# Mutating a minibinder against protein ninG

The target was protein ninG, or possibly a single domain of it. Its binding site was a mostly helical surface, edged by loops, where hydrophobic side chains lay among charged ones.

Target sequence: MTLKATRRKCKACREWFKPVMASQLVCSIPCAKAAGQSLKANKRAAERRKETREAKRRLKTRSDHMRDAQKAFNAYIRERDQGRPCISCGRNDGEVRAQAVGGTWDCGHYRSVGASPELRFEPLNAHRQCKRCNRDMSGRVVDYRINLIERIGQAAVDWLEGPHDPKKYTIQDLIEIKLAFTKMKRELEKEKA

The starting minibinder, 63 residues long: MSSRERDRREEAALRIEIRVLRRLEADIKQGRSGGGSPMLALVEAELRFAFRLLRRLERRRRS

Predicted structure:
Amino acid sequence: MTLKATRRKCKACREWFKPVMASQLVCSIPCAKAAGQSLKANKRAAERRKETREAKRRLKTRSDHMRDAQKAFNAYIRERDQGRPCISCGRNDGEVRAQAVGGTWDCGHYRSVGASPELRFEPLNAHRQCKRCNRDMSGRVVDYRINLIERIGQAAVDWLEGPHDPKKYTIQDLIEIKLAFTKMKRELEKEKA
Amino acid sequence: MSSRERDRREEAALRIEIRVLRRLEADIKQGRSGGGSPMLALVEAELRFAFRLLRRLERRRRS
């Protein structure tokens, strides 16, 4: 009868050895002790990471959730508008890429969050805009409006410029908004890949 | 690239966006995500945005 030599990598010292039984995961008693100590340390570290995450979650304010939701919305708009020219100046990806400081594209809001907080998550109100137009030219609103009418139509722009009911967001609302735009961005990335 | 070719590329991109958004809408309605009223409303608002753009491109093609 031919016996197969079975070698196994010791879980503690990582050296190859021949186990005397299938359940032997370490090559020696010192290595068994070291593996048990390492396993306990890893478990304690994981428990501390979980405790830290839960503590941070409890301290997170409504303002923090608003910021996270806005970030997710803005990132989605940049992904949605990938390949479209800057809403204000018409420059394409190649022309904008050369001016990168912290990224080449902004999410430009037609009605600012300060002036129209009820439109902060409205897709008609946000379009990809190059950093130069958004930051250096104060949003370049006149050209923005002209091109926006061409893109979405006069009726939609009139609606954006008209009155809107106040909007209050609960913390749960903001969590759902963040999740929605995060998922929308990821699904678009996967579908384009 | 001609204006006509640019429109065709944008129509293709919009159809991709609509396909993704419809899948997300279905997921929320079937409870596979944390779909509350605000999340569904946002996905539906994005669908309206995409359909608006697509209809404008289609009108340009017919005229």

The binder's first helix lay against target Met184, Leu188 and Glu191, while its second ran from target Ala180 past Tyr76 and Arg80 to Glu150. All structures and binding effects here were computed, and none was tested experimentally. At each step, a script made one mutation in the incumbent, the best design so far.

## Step 1: Arg52Ala

Checked in silico, Arg52Ala looked like a wash. The second-helix arginine had rested against target Ile152 and Ala156, whereas alanine made no lasting contact, suggesting that this packing contributed little. The starting design stayed.

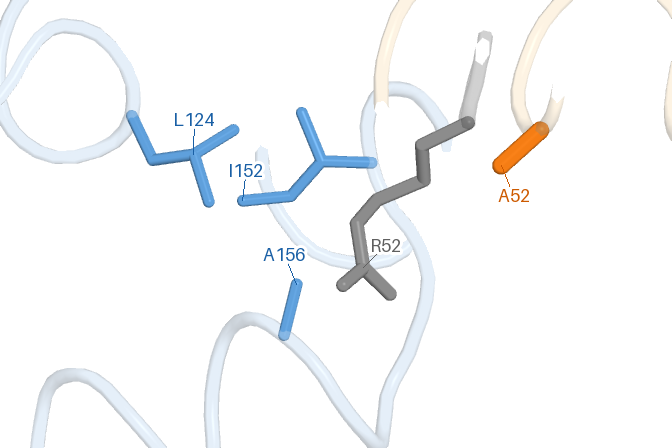
Arg52Ala near target Leu124, Ile152 and Ala156, with the old side chain gray, the new one orange and target residues blue. Each close-up shows one of several predicted models, with close polar atoms joined by dashes; the text goes by what most predictions agree on, which may be fewer bonds.

## Step 2: Val43Ser

When Val43Ser was introduced, predicted binding weakened sharply. Valine on the second helix had touched target Met184, and with serine the binder had no reliable placement. A small polar group probably suited the greasy methionine poorly, and valine was retained.

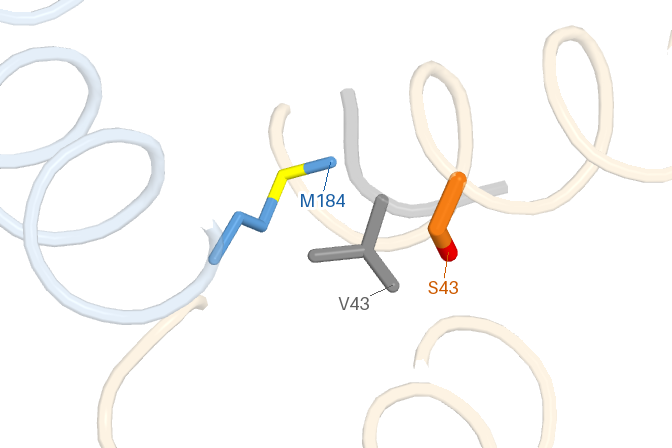
Val43Ser beside target Met184.

## Step 3: Glu46Leu

As for Glu46Leu, the design ended up binding far worse in the model. This second-helix glutamate had hydrogen-bonded to target Tyr76, formed a salt bridge with Arg80 and nestled against Pro123 and Met184. Leucine could supply neither polar interaction, which may explain why the variant found no convincing position. It was discarded.

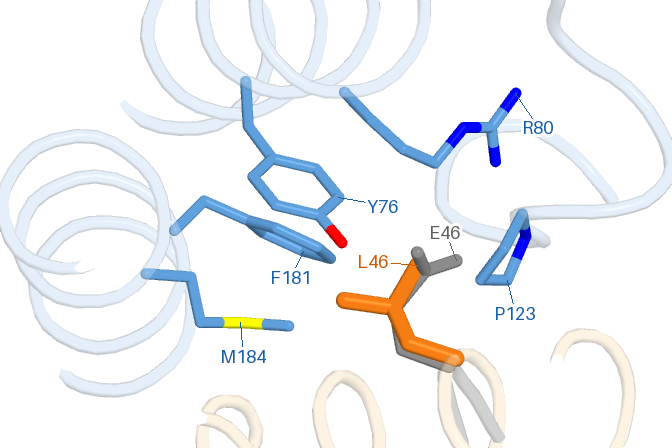
Glu46Leu laid onto the earlier design's pose, with target Tyr76, Arg80, Pro123, Phe181 and Met184.

## Step 4: Arg60Tyr

Next to the incumbent, the Arg60Tyr variant was predicted to bind worse. Arginine, near the end of the second helix, had paired with target Glu150, while tyrosine held no steady contact. Losing the salt bridge was the likely cost, and arginine stayed.

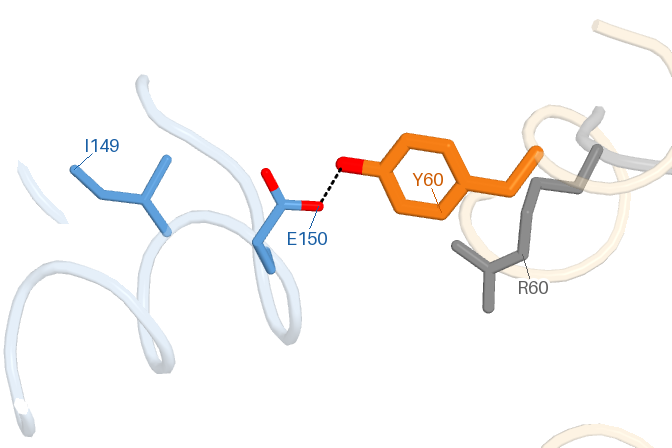
Arg60Tyr near target Ile149 and Glu150.

## Step 5: Glu17Arg

Checked computationally, Glu17Arg looked like a major downgrade. The first-helix glutamate had leaned on target Leu188, and the variant could not be placed with confidence. With target Arg80 and Arg84 nearby, reversing the charge may have introduced repulsion. The mutation was dropped.

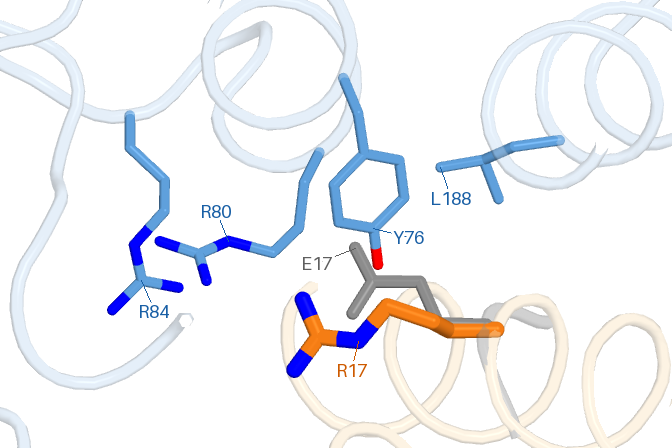
Glu17Arg among target Tyr76, Arg80, Arg84 and Leu188.

## Step 6: Arg52Trp

When Arg52Trp entered the incumbent, modeled binding weakened. Tryptophan kept the contact with target Ile152 but lost Ala156, and binder Val43 lost its contact with target Met184. Since alanine had been tolerated here, the bulky ring probably disturbed the wider fit. It was not kept.

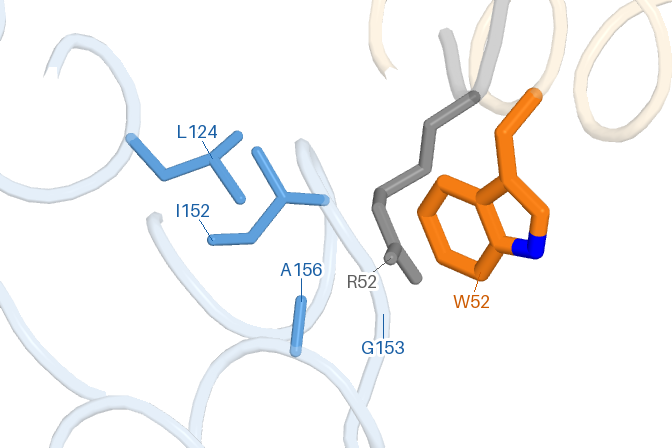
Arg52Trp near target Leu124, Ile152, Gly153 and Ala156.

## Step 7: Arg6Gln

With Arg6Gln, the design ended up binding better in the prediction. Early in the first helix, arginine had made no stable contact, but glutamine settled against target Pro85. That packing may have helped, as may removing a positive charge near an arginine-bearing loop of the target. This variant became the incumbent.

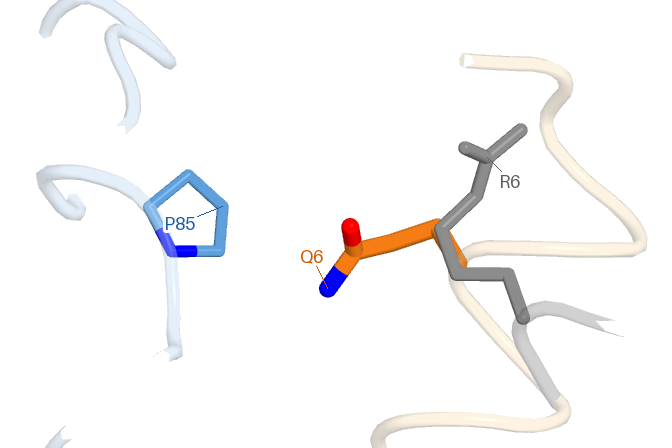
Arg6Gln beside target Pro85.

## Step 8: Glu17Tyr

Compared with the new incumbent, Glu17Tyr was predicted to bind far worse. Glutamate had by now been lying against both target Arg80 and Leu188, and tyrosine left the binder's placement uncertain. Two different large replacements had failed, suggesting a need for glutamate's charge, smaller size or both. Glutamate stayed.

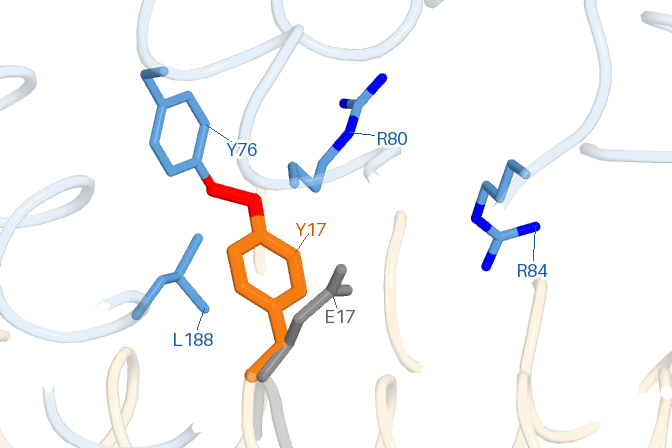
Glu17Tyr among target Tyr76, Arg80, Arg84 and Leu188.

## Step 9: Arg56Phe

In silico, Arg56Phe looked like a steep downgrade. The second-helix arginine had stretched across target Ile152 and Gly153, and no dependable arrangement emerged without it. A rigid, nonpolar ring was perhaps a poor match for this helix end on the target, where backbone carbonyls offered hydrogen bonds. The incumbent stood.

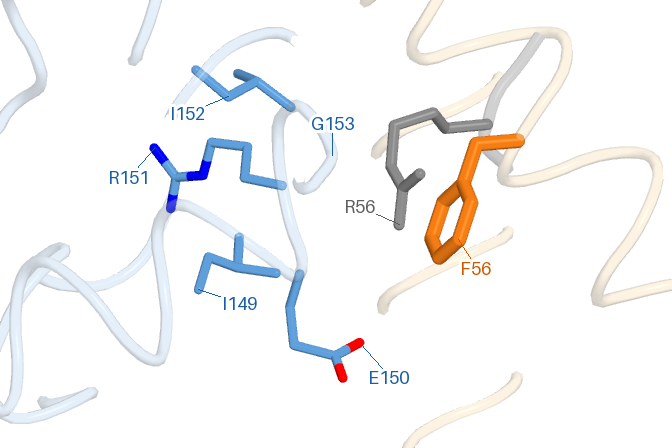
Arg56Phe beside the target stretch from Ile149 to Gly153.

## Step 10: Arg23Tyr

When Arg23Tyr was introduced, computed binding weakened greatly. The first-helix arginine had formed a salt bridge with target Glu191. The variant adopted a different pose, with tyrosine against target Arg48, so the bridge may have helped hold the original orientation. The mutation was rejected.

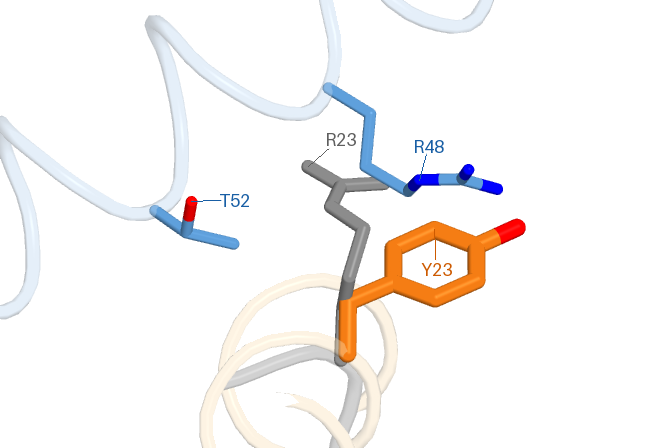
Arg23Tyr with the old binder laid onto the new pose, near target Arg48 and Thr52.

## Step 11: Ala13Arg

As for Ala13Arg, predicted binding ended up worse. Alanine on the first helix had no regular partner, whereas arginine pressed against target Arg84, bringing like charges together. Binder Phe49 and Leu53 also lost contacts. Repulsion probably outweighed the added packing, and alanine remained.

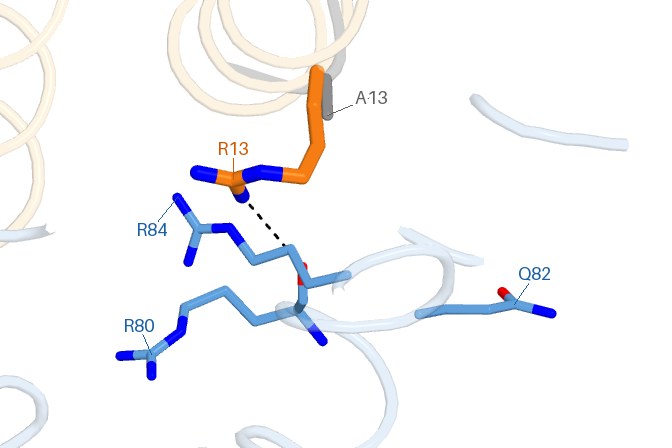
Ala13Arg near target Arg80, Gln82 and Arg84.

## Step 12: Leu24Met

Next to the incumbent, Leu24Met bound worse in the model. Methionine preserved this first-helix position's contacts with target Lys183 and Met184 and added Glu187, while binder Leu53 lost touch with target Arg151. These contacts did not clearly explain the decline. Leucine was kept.

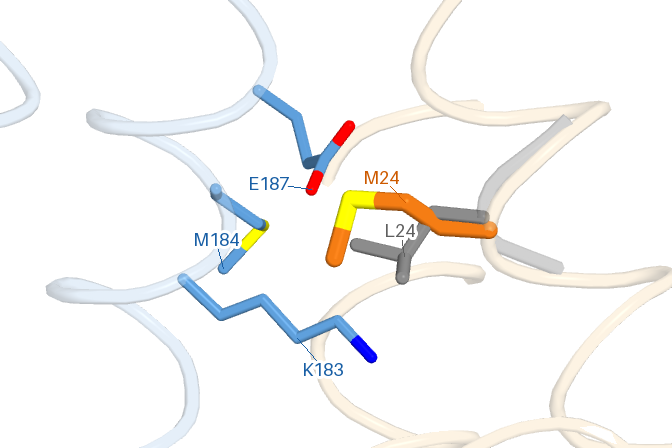
Leu24Met beside target Lys183, Met184 and Glu187.

## Step 13: Phe49Asn

Checked in silico, Phe49Asn looked like an upgrade. Phenylalanine on the second helix had touched target Arg80, Pro123, Leu124 and His127, but asparagine kept only Leu124. Binder Leu53 also parted from target Arg151.

Lost contacts alone could not account for the gain. Possibly a smaller, polar side chain fitted this partly charged patch more comfortably. The mutation was carried forward alongside Arg6Gln.

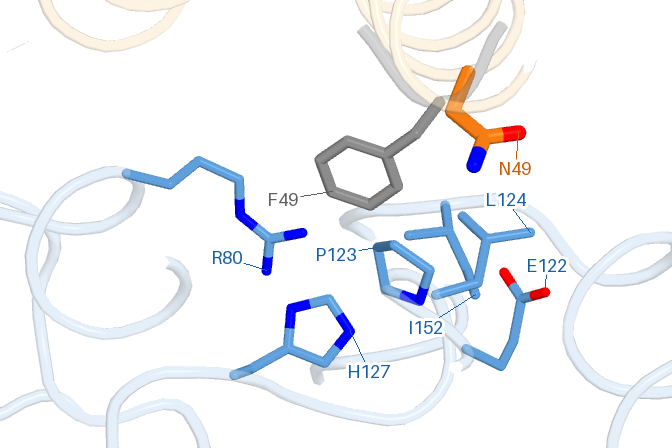
Phe49Asn among target Arg80, Glu122, Pro123, Leu124, His127 and Ile152.

## Step 14: Arg52Ala

When Arg52Ala was introduced into this updated incumbent, predicted binding was essentially unchanged. Neither arginine nor alanine now engaged the target consistently, so there was apparently little to lose. The mutation was not adopted.

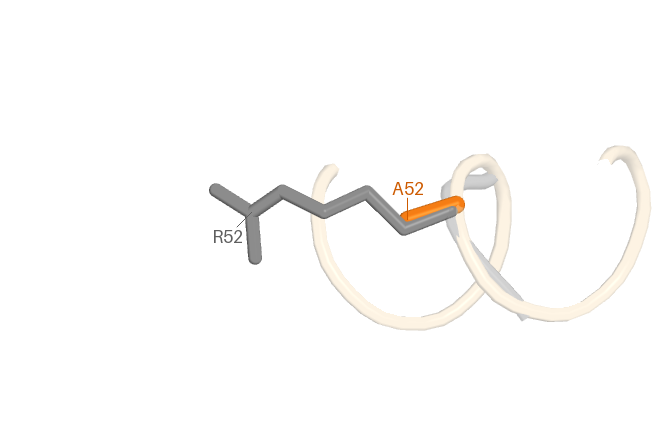
Arg52Ala, with no target residue close enough to draw.

## Step 15: Arg48Ala

As for Arg48Ala, the design was expected to bind about as well as before. This position on the binder's second helix had no persistent target contact with either side chain, and the incumbent was retained.

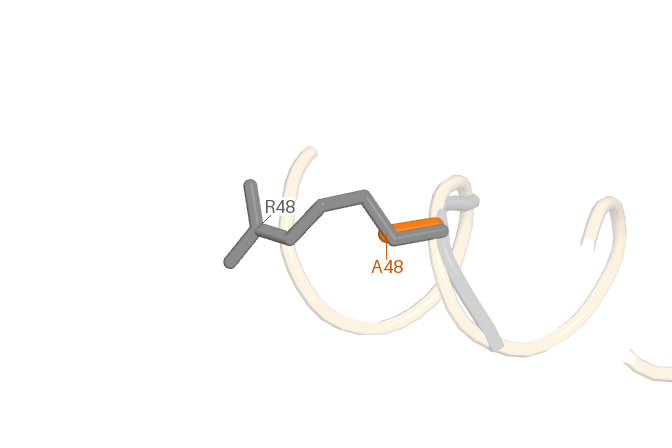
Binder mutation Arg48Ala, with no target residue within drawing range.

## Step 16: Arg8Ala

Beside the incumbent, the Arg8Ala variant bound about equally well in the model. Neither residue at this first-helix position held on to the target, which probably explained the indifference. Arginine stayed.

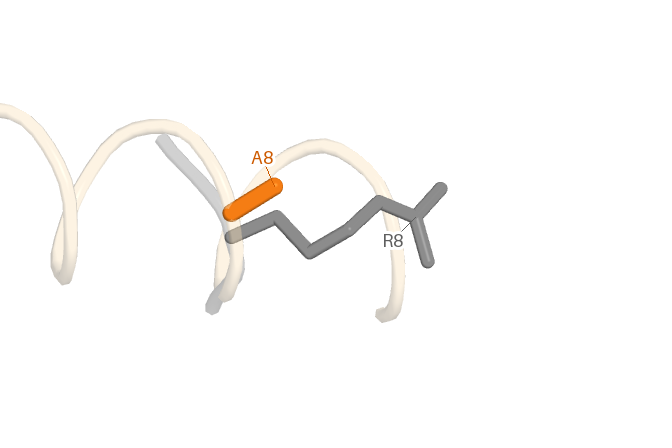
Arg8Ala, with no target residue near enough to show.

## Step 17: Arg19Glu

Checked computationally, Arg19Glu looked like a downgrade. The first-helix arginine had made a salt bridge with target Glu191, and glutamate put a negative charge beside that same residue. Attraction presumably became repulsion, and the mutation was left out.

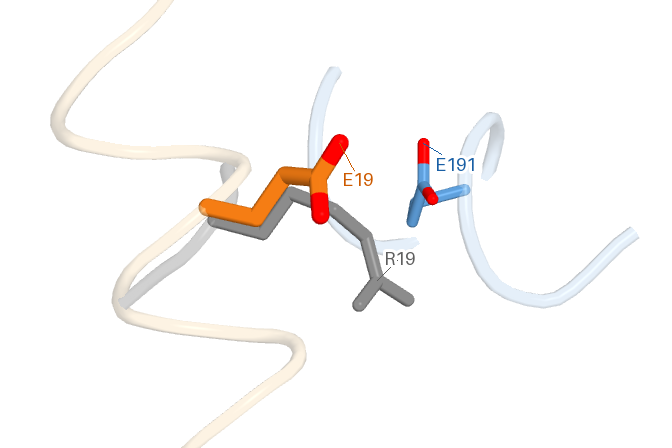
Arg19Glu beside target Glu191.

## The final design: Arg6Gln + Phe49Asn

The best design carried Arg6Gln + Phe49Asn. It was predicted to bind far better than the start, with a confidently modeled interface.

Final sequence: MSSREQDRREEAALRIEIRVLRRLEADIKQGRSGGGSPMLALVEAELRNAFRLLRRLERRRRS

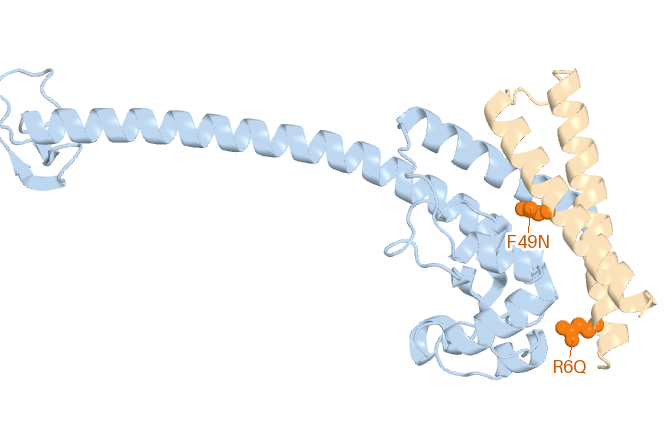
The whole final complex, with the target pale blue, the binder pale orange and the side chains from Arg6Gln + Phe49Asn as orange spheres.

## What ninG wanted from a binder

The predictions favored a hydrophobic center. Binder Val20, Leu21, Leu24, Met39, Leu42 and Val43 covered the target helix around Ala180, Met184 and Leu188. Serine at binder position 43 was very costly, and even methionine at 24 was unfavorable.

Around that center, they favored complementary charges: binder Arg19 and Arg23 for target Glu191, and binder Arg60 for target Glu150. Binder Glu17 and Glu46 both lay by target Arg80 and hydrogen-bonded to Tyr76 in the final model, while binder Arg56 bonded to the backbone of target Ile149 and Glu150.

Neutral amides were preferred over the original residues at binder positions 6 and 49, although the reasons stayed uncertain, and Gln6 was not among the final design's steady contacts. Binder positions 8, 48 and 52 tolerated alanine. The changes to avoid, according to the models, were aromatic or nonpolar replacements for the charged anchors, tryptophan at binder position 52, and like charges facing target Arg84 or Glu191.